# Nanobody design review: ATP synthase epsilon chain

Target, the ATP synthase epsilon chain of Gluconacetobacter diazotrophicus: MMPIKVEIVSPEKVLFSRAVDMALIPGLEGDIAAMPDHAPMMLLLRGGVVELHQDGAVTDRFFVAGGFADMTETSCTILADQATALSDLSVEAAQARLAELEASYDKADKMNVPVLDLLMAKMQSARAEIEAAGGPAVQGA

Starting nanobody (VHH): QLQLVESGGGLVQAGGSMRLSCAASRNVLLLFAGWHRQAPGKQRELVAKIIADLITYADSVKGRFTISRDNTKNTVYLQMNSLKVEDTAVYYCAAFVLSESTMYWGQGTQVTVSS

Structure prediction before any mutation:
Amino acid sequence: MMPIKVEIVSPEKVLFSRAVDMALIPGLEGDIAAMPDHAPMMLLLRGGVVELHQDGAVTDRFFVAGGFADMTETSCTILADQATALSDLSVEAAQARLAELEASYDKADKMNVPVLDLLMAKMQSARAEIEAAGGPAVQGA
Amino acid sequence: QLQLVESGGGLVQAGGSMRLSCAASRNVLLLFAGWHRQAPGKQRELVAKIIADLITYADSVKGRFTISRDNTKNTVYLQMNSLKVEDTAVYYCAAFVLSESTMYWGQGTQVTVSS
């Protein structure tokens, strides 16, 4: 099988770099498969799980809180603040973050649409993180 | 609201050089930034991009153009050497700001290469 190089990078460093057969990535409009010879594209990511496949098996799952992906025929580069293995996620930490975001949303000027949209995206990411850490699907993630 | 401001465009003879600058209006990290261009009657095309430490060029500009970034000045540069008439276009910078999950575009700067 021809591999695709998947890199996950943050402002500070490369978080992950490995060639895999395929990656499922959480596009804003739905999950997208990054695989060899996929047409070049760039897309926004929602909070969700990046799933890596090698030799017919899932080898890794990482949570990202959103970001950007640049896909070519041979590579997929994900720009994100963090990439956390699912086993390292904390339900408690994600719940605390969601509560803080909900408080910020409640205080926000209802006419400030850009701020509300950003808070809603962060709340959706936190809900997705809780789900990834705790198992069952959560509505609104 | 973030603004990207291009500068450095203008008229240059073929074979000449020109440097474009794209400055962010406030202090942000430009982890993904790039230059695109649109020639008259053509679609906008990628010229060069930086994603973290990875740099990519369009085939038509490899070896002639160099993209660079100065995070202390929140500025991305495009050094254009050995310019050709076909490089004539409006050049736009673009940047993705991760903390805002938003792609920003500049207003464009005209580059005209005369024979």

The site lies mainly on the target's β-strands, where nonpolar V9, M42, L44, F68 and L79 are joined by G67, polar T77 and acidic D70. Target loops contribute P11, G66 and D81.

All structures and binding effects described here are computed predictions, not experimental findings. Residues are numbered sequentially along each chain, without an antibody numbering scheme. Each variant is compared with the working design, the best one so far, which at first is the starting nanobody.

## 1. L31→R

For binding to the target, L31→R is predicted to be unfavorable. The replacement puts a long, positively charged side chain in place of a nonpolar one in CDR1. Neither the starting nanobody nor this variant can be placed reliably on the target, so contacts cannot explain the result. L31 stays.

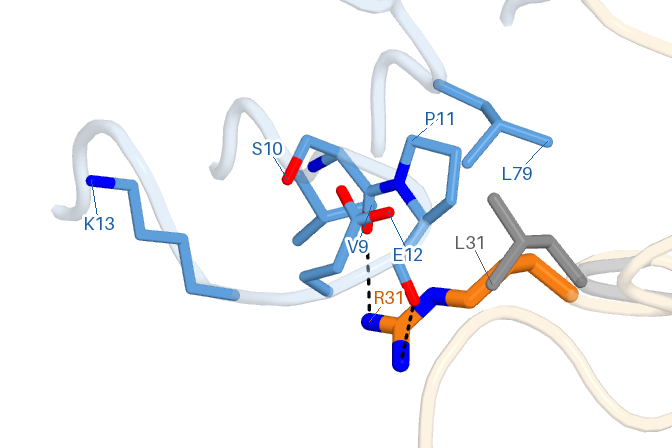
Binder L31→R near target V9, S10, P11 and L79, with the old side chain gray, the new one orange and target residues blue. Only one of the repeated predictions is pictured each time, with dashes for its possible hydrogen bonds; the text follows the consensus of the predictions, so the two can differ.

## 2. F96→W

The predicted effect of F96→W on binding is negative. Tryptophan keeps this CDR3 position aromatic but enlarges the ring system. The binding geometry is uncertain with either residue, so the extra bulk is only a possible cause. F96 is retained.

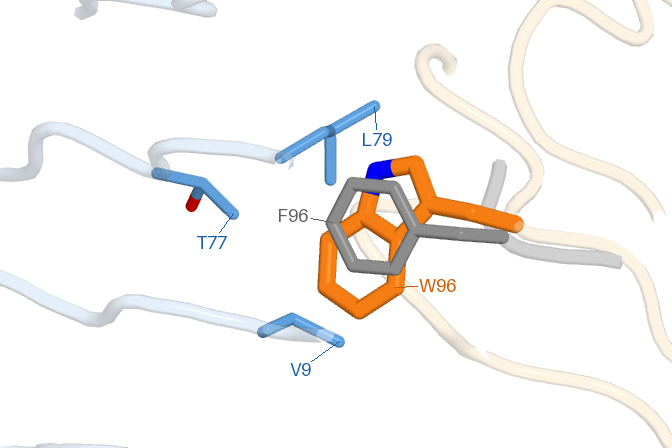
Binder F96→W with target V9, T77 and L79, the old binder superimposed on the new pose.

## 3. F96→D

If F96→D is applied to the binder, binding is expected to go down. Aspartate exchanges the ring for a short, charged group that is costly to bury, although there is no dependable structure to show whether it is buried here. The working design is unchanged.

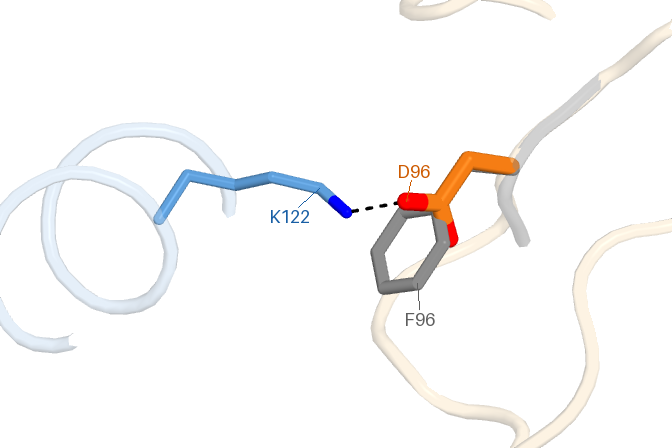
Binder F96→D with target K122, the old binder superimposed on the new pose.

## 4. F96→N

What F96→N produces in the model is weaker binding. Asparagine is about the size of aspartate but neutral, which suggests that charge alone does not account for the previous result. Loss of nonpolar surface could explain both, though the complex remains too uncertain to tell. F96 stays.

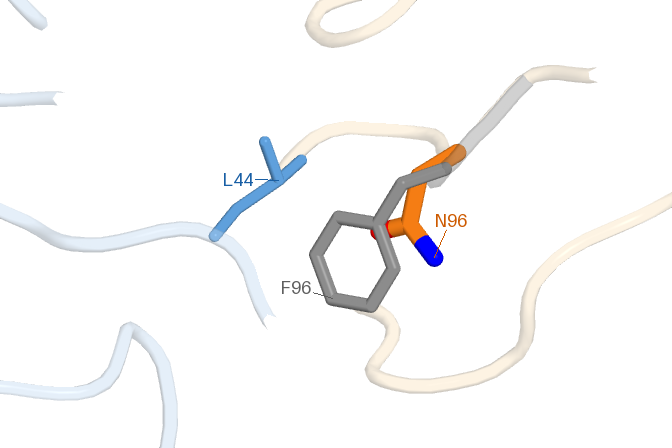
Binder F96→N with target L44, the old binder superimposed on the new pose.

## 5. L98→V

L98→V is predicted to be favorable for binding. With it the nanobody takes up a well-defined position, and V98 in CDR3 rests against target P11, L79, A80 and D81.

Valine is shorter than leucine and branches closer to the backbone, so it may fit more easily where these strand and loop residues meet. This is an inference, since leucine has no reliable contacts to compare. V98 enters the working design.

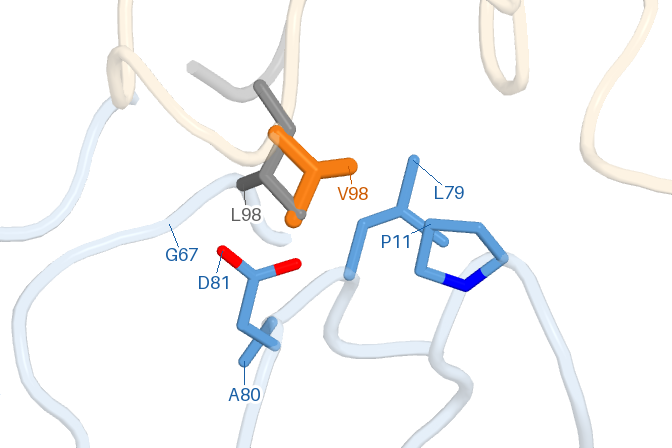
Binder L98→V with target P11, G67, L79, A80 and D81.

## 6. I51→V

The computed effect of I51→V on binding is positive. In CDR2, I51 lies against target F68, D70, T77 and L79. Valine, one carbon smaller, gives up F68 and keeps the rest.

A lost contact does not by itself explain an improvement, but the smaller side chain may let the loop settle with less crowding. V51 is carried forward.

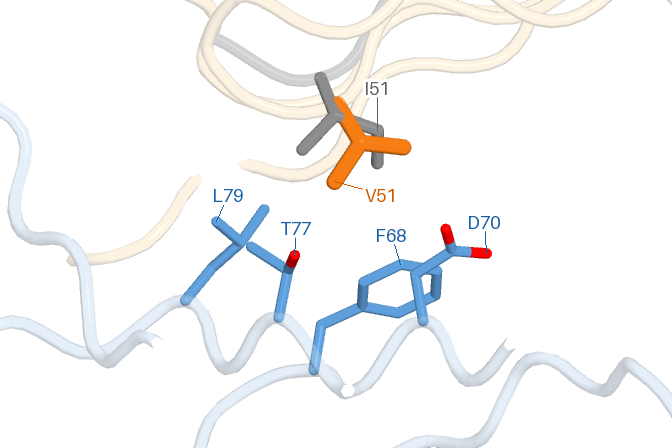
Binder I51→V with target F68, D70, T77 and L79.

## 7. S99→N

If S99→N is applied, predicted binding stays about flat. S99 in CDR3 only grazes target D81, and asparagine makes similarly faint contact with target D81 and K122. The position appears to be peripheral, where one small polar residue serves about as well as another. The working design keeps S99.

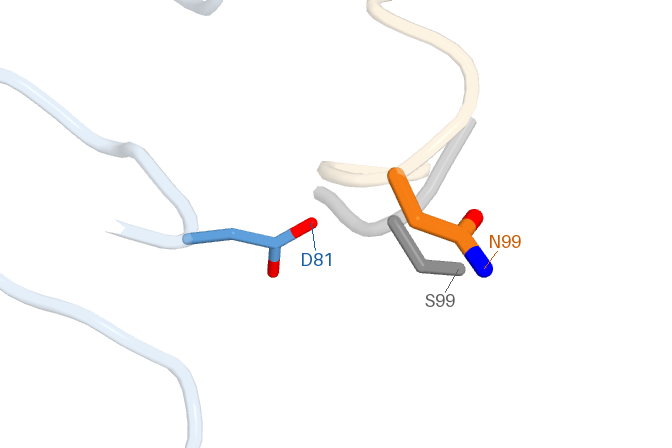
Binder S99→N beside target D81.

## 8. A52→V

What A52→V produces is tighter predicted binding. This CDR2 residue touches target V9 both before and after the replacement, while its binder neighbor V51 loses contact with target L79.

Valine's extra methyl groups plausibly cover the nonpolar side chain of target V9 more fully than alanine can, improving an existing contact without adding a partner. V52 joins the working design.

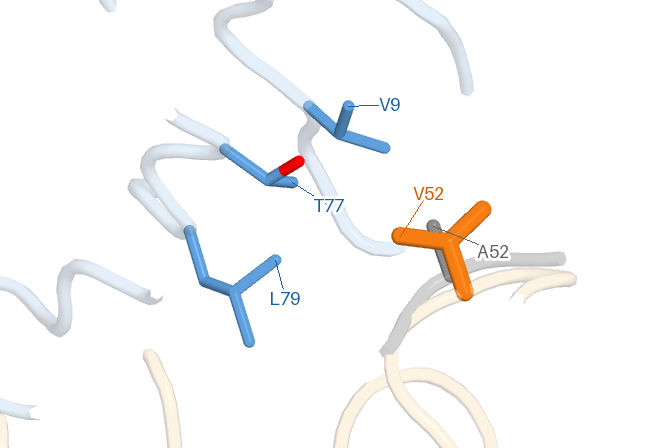
Binder A52→V with target V9, T77 and L79.

## 9. S101→N

S101→N is predicted to have essentially no effect on binding. S101 in CDR3 forms a hydrogen bond to the backbone of target G67. Asparagine preserves that bond and also leans on target G66, with no evident benefit. The hydrogen bond may be what matters, and either residue provides it. S101 stays.

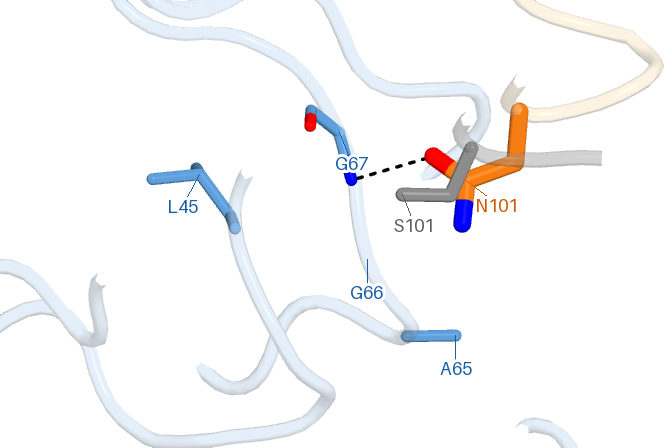
Binder S101→N with target L45, A65, G66 and G67.

## 10. F96→L

The modelled effect of F96→L on binding is negative. In the working design, the F96 ring sits against target L44, G67, F68 and L79. Leucine reaches only F68 and L79, and binder V98 also loses touch with target P11.

Nonpolar character alone seems insufficient here: the broad, flat ring probably spans a patch that leucine cannot cover. F96 is retained.

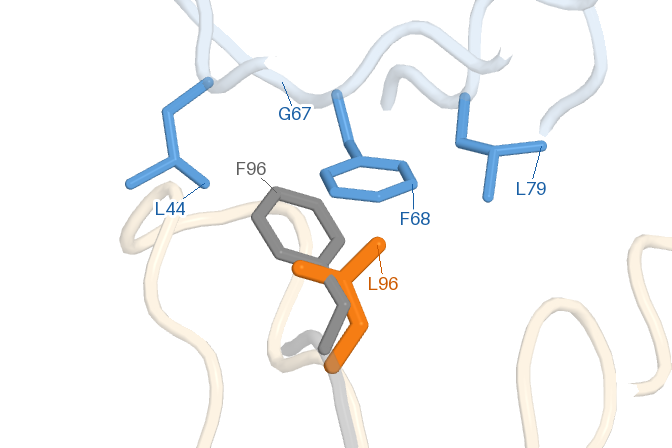
Binder F96→L with target L44, G67, F68 and L79.

## 11. F96→W

If F96→W is applied to the present working design, binding is predicted to fall sharply. Tryptophan meets the same target residues as phenylalanine, L44, G67, F68 and L79, but the hydrogen bond from binder S101 to the target G67 backbone disappears.

The larger ring may push the nearby part of CDR3 out of position. With aspartate, asparagine and leucine also faring worse, the position appears to need both the size and the chemistry of phenylalanine, which stays.

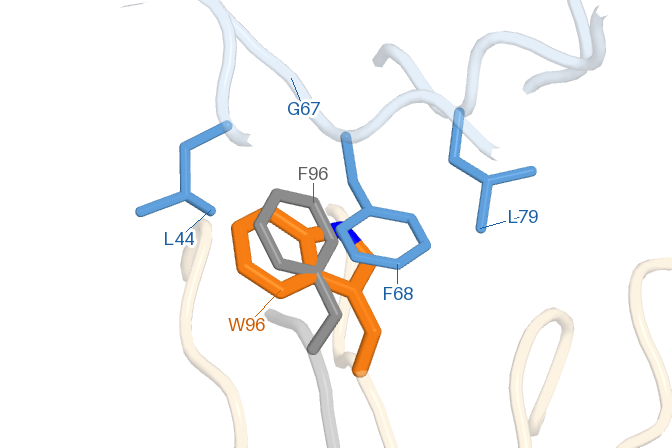
Binder F96→W with target L44, G67, F68 and L79.

## 12. L29→V

What L29→V yields in the model is tighter binding. L29 in CDR1 has no consistent contact with the target, whereas V29 rests on target P11. Binder L31 also gains a contact with target V9.

Because the shorter side chain is the one that reaches the target, a shift in the loop's shape or placement is a likely explanation. V29 is carried forward.

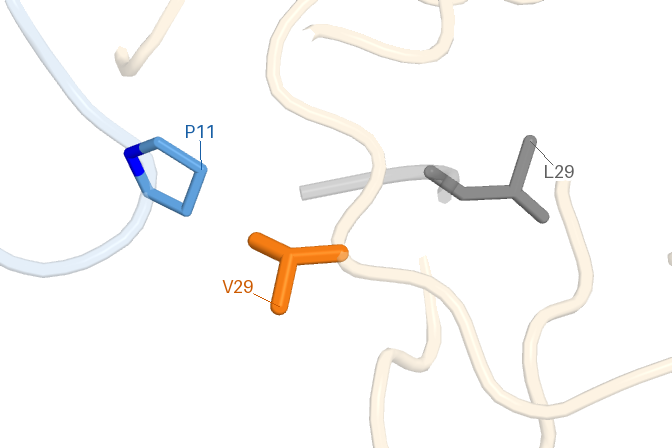
Binder L29→V with target P11, the old binder superimposed on the new pose.

## 13. V52→S

V52→S is predicted to be unfavorable for binding. V52 sits firmly against target V9, which serine only brushes. A small hydroxyl-bearing side chain is a poor partner for a hydrocarbon surface. Since alanine also ranks below valine, this CDR2 position seems to benefit from nonpolar bulk. V52 stays.

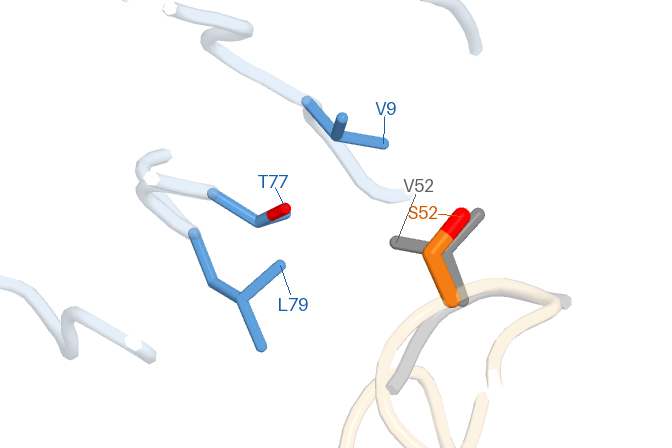
Binder V52→S with target V9, T77 and L79.

## 14. S101→N

The predicted effect of S101→N, now in a binder carrying V29, is roughly neutral. Here serine already touches target G66 as well as hydrogen bonding to the target G67 backbone, and asparagine does the same. The two again look interchangeable, and the working design keeps S101.

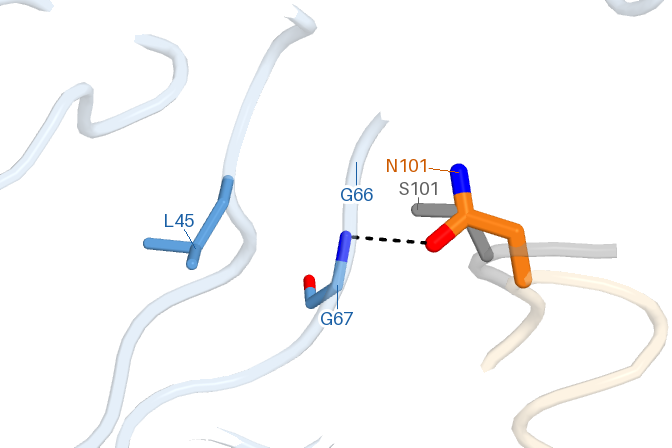
Binder S101→N with target L45, G66 and G67.

## 15. F32→I

If F32→I is applied, binding is expected to drop steeply. F32 in CDR1 lies against target M42 and F68, whose sulfur-containing and aromatic side chains are good partners for a phenyl ring. With isoleucine, the nanobody can no longer be placed reliably on the target. The ring may therefore help anchor the whole interface, and F32 is retained.

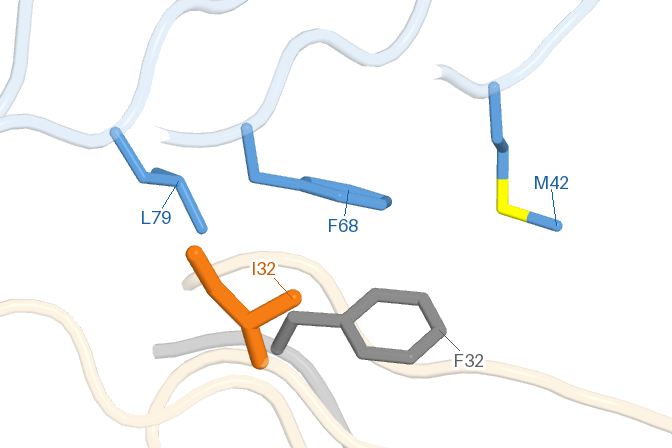
Binder F32→I with target M42, F68 and L79, the variant superimposed on the earlier design's pose.

## 16. F32→L

What F32→L produces is much weaker predicted binding. Leucine keeps the contact with target F68 but exchanges target M42 for L79. Elsewhere, binder L31 loses target V9 and binder S101 loses target G66.

The disturbance thus extends from CDR1 to CDR3. Neither aliphatic replacement stands in for the ring, which suggests that its shape and reach help seat both loops. F32 stays.

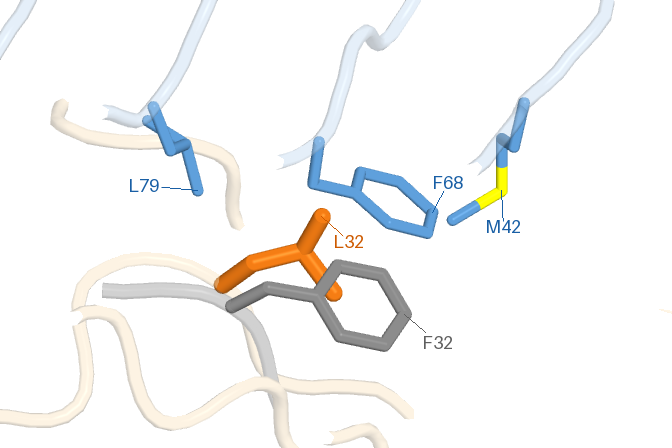
Binder F32→L with target M42, F68 and L79.

## The resulting design

The best design is variant 12, which carries L29→V + I51→V + A52→V + L98→V. Its predicted binding is far better than that of the starting nanobody, and its interface is modelled with confidence.

Final sequence: QLQLVESGGGLVQAGGSMRLSCAASRNVVLLFAGWHRQAPGKQRELVAKIVVDLITYADSVKGRFTISRDNTKNTVYLQMNSLKVEDTAVYYCAAFVVSESTMYWGQGTQVTVSS

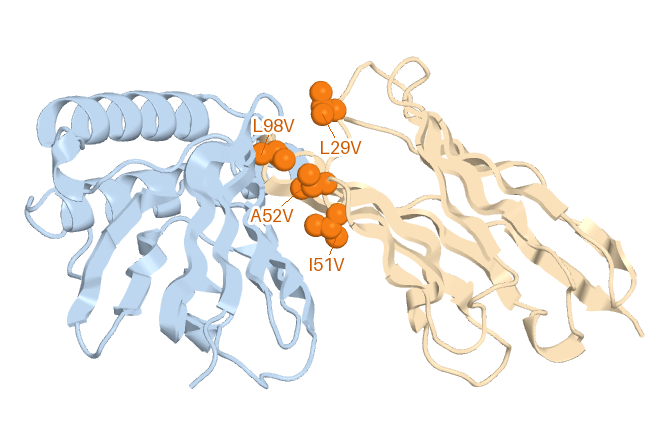
The whole final complex, with the target pale blue, the binder pale orange and the side chains that differ from the start as orange spheres.

## What this target wants from a binder

The predictions favor a largely nonpolar interface built on binder F32 and F96. Both meet target F68, with F32 extending to target M42 and F96 to target L44, G67 and L79. Around them, valine is preferred at binder position 29 against target P11, at 51 against target D70 and T77, at 52 against target V9, and at 98 against target P11 and L79 through D81. Binder L31 covers target V9 through P11, along with L79.

Serine and asparagine do about equally well at binder position 99, and also at 101, where either bonds to the target G67 backbone. Binder K49 forms a salt bridge with target D70 and touches target M42, while binder M103 rests on target F68, but no variant tests their importance.

The predictions argue against isoleucine or leucine at binder position 32, and against larger, aliphatic or polar replacements at 96. They also disfavor alanine or serine at 52, the longer original side chains at 29, 51 and 98, and, with less structural support, arginine at 31.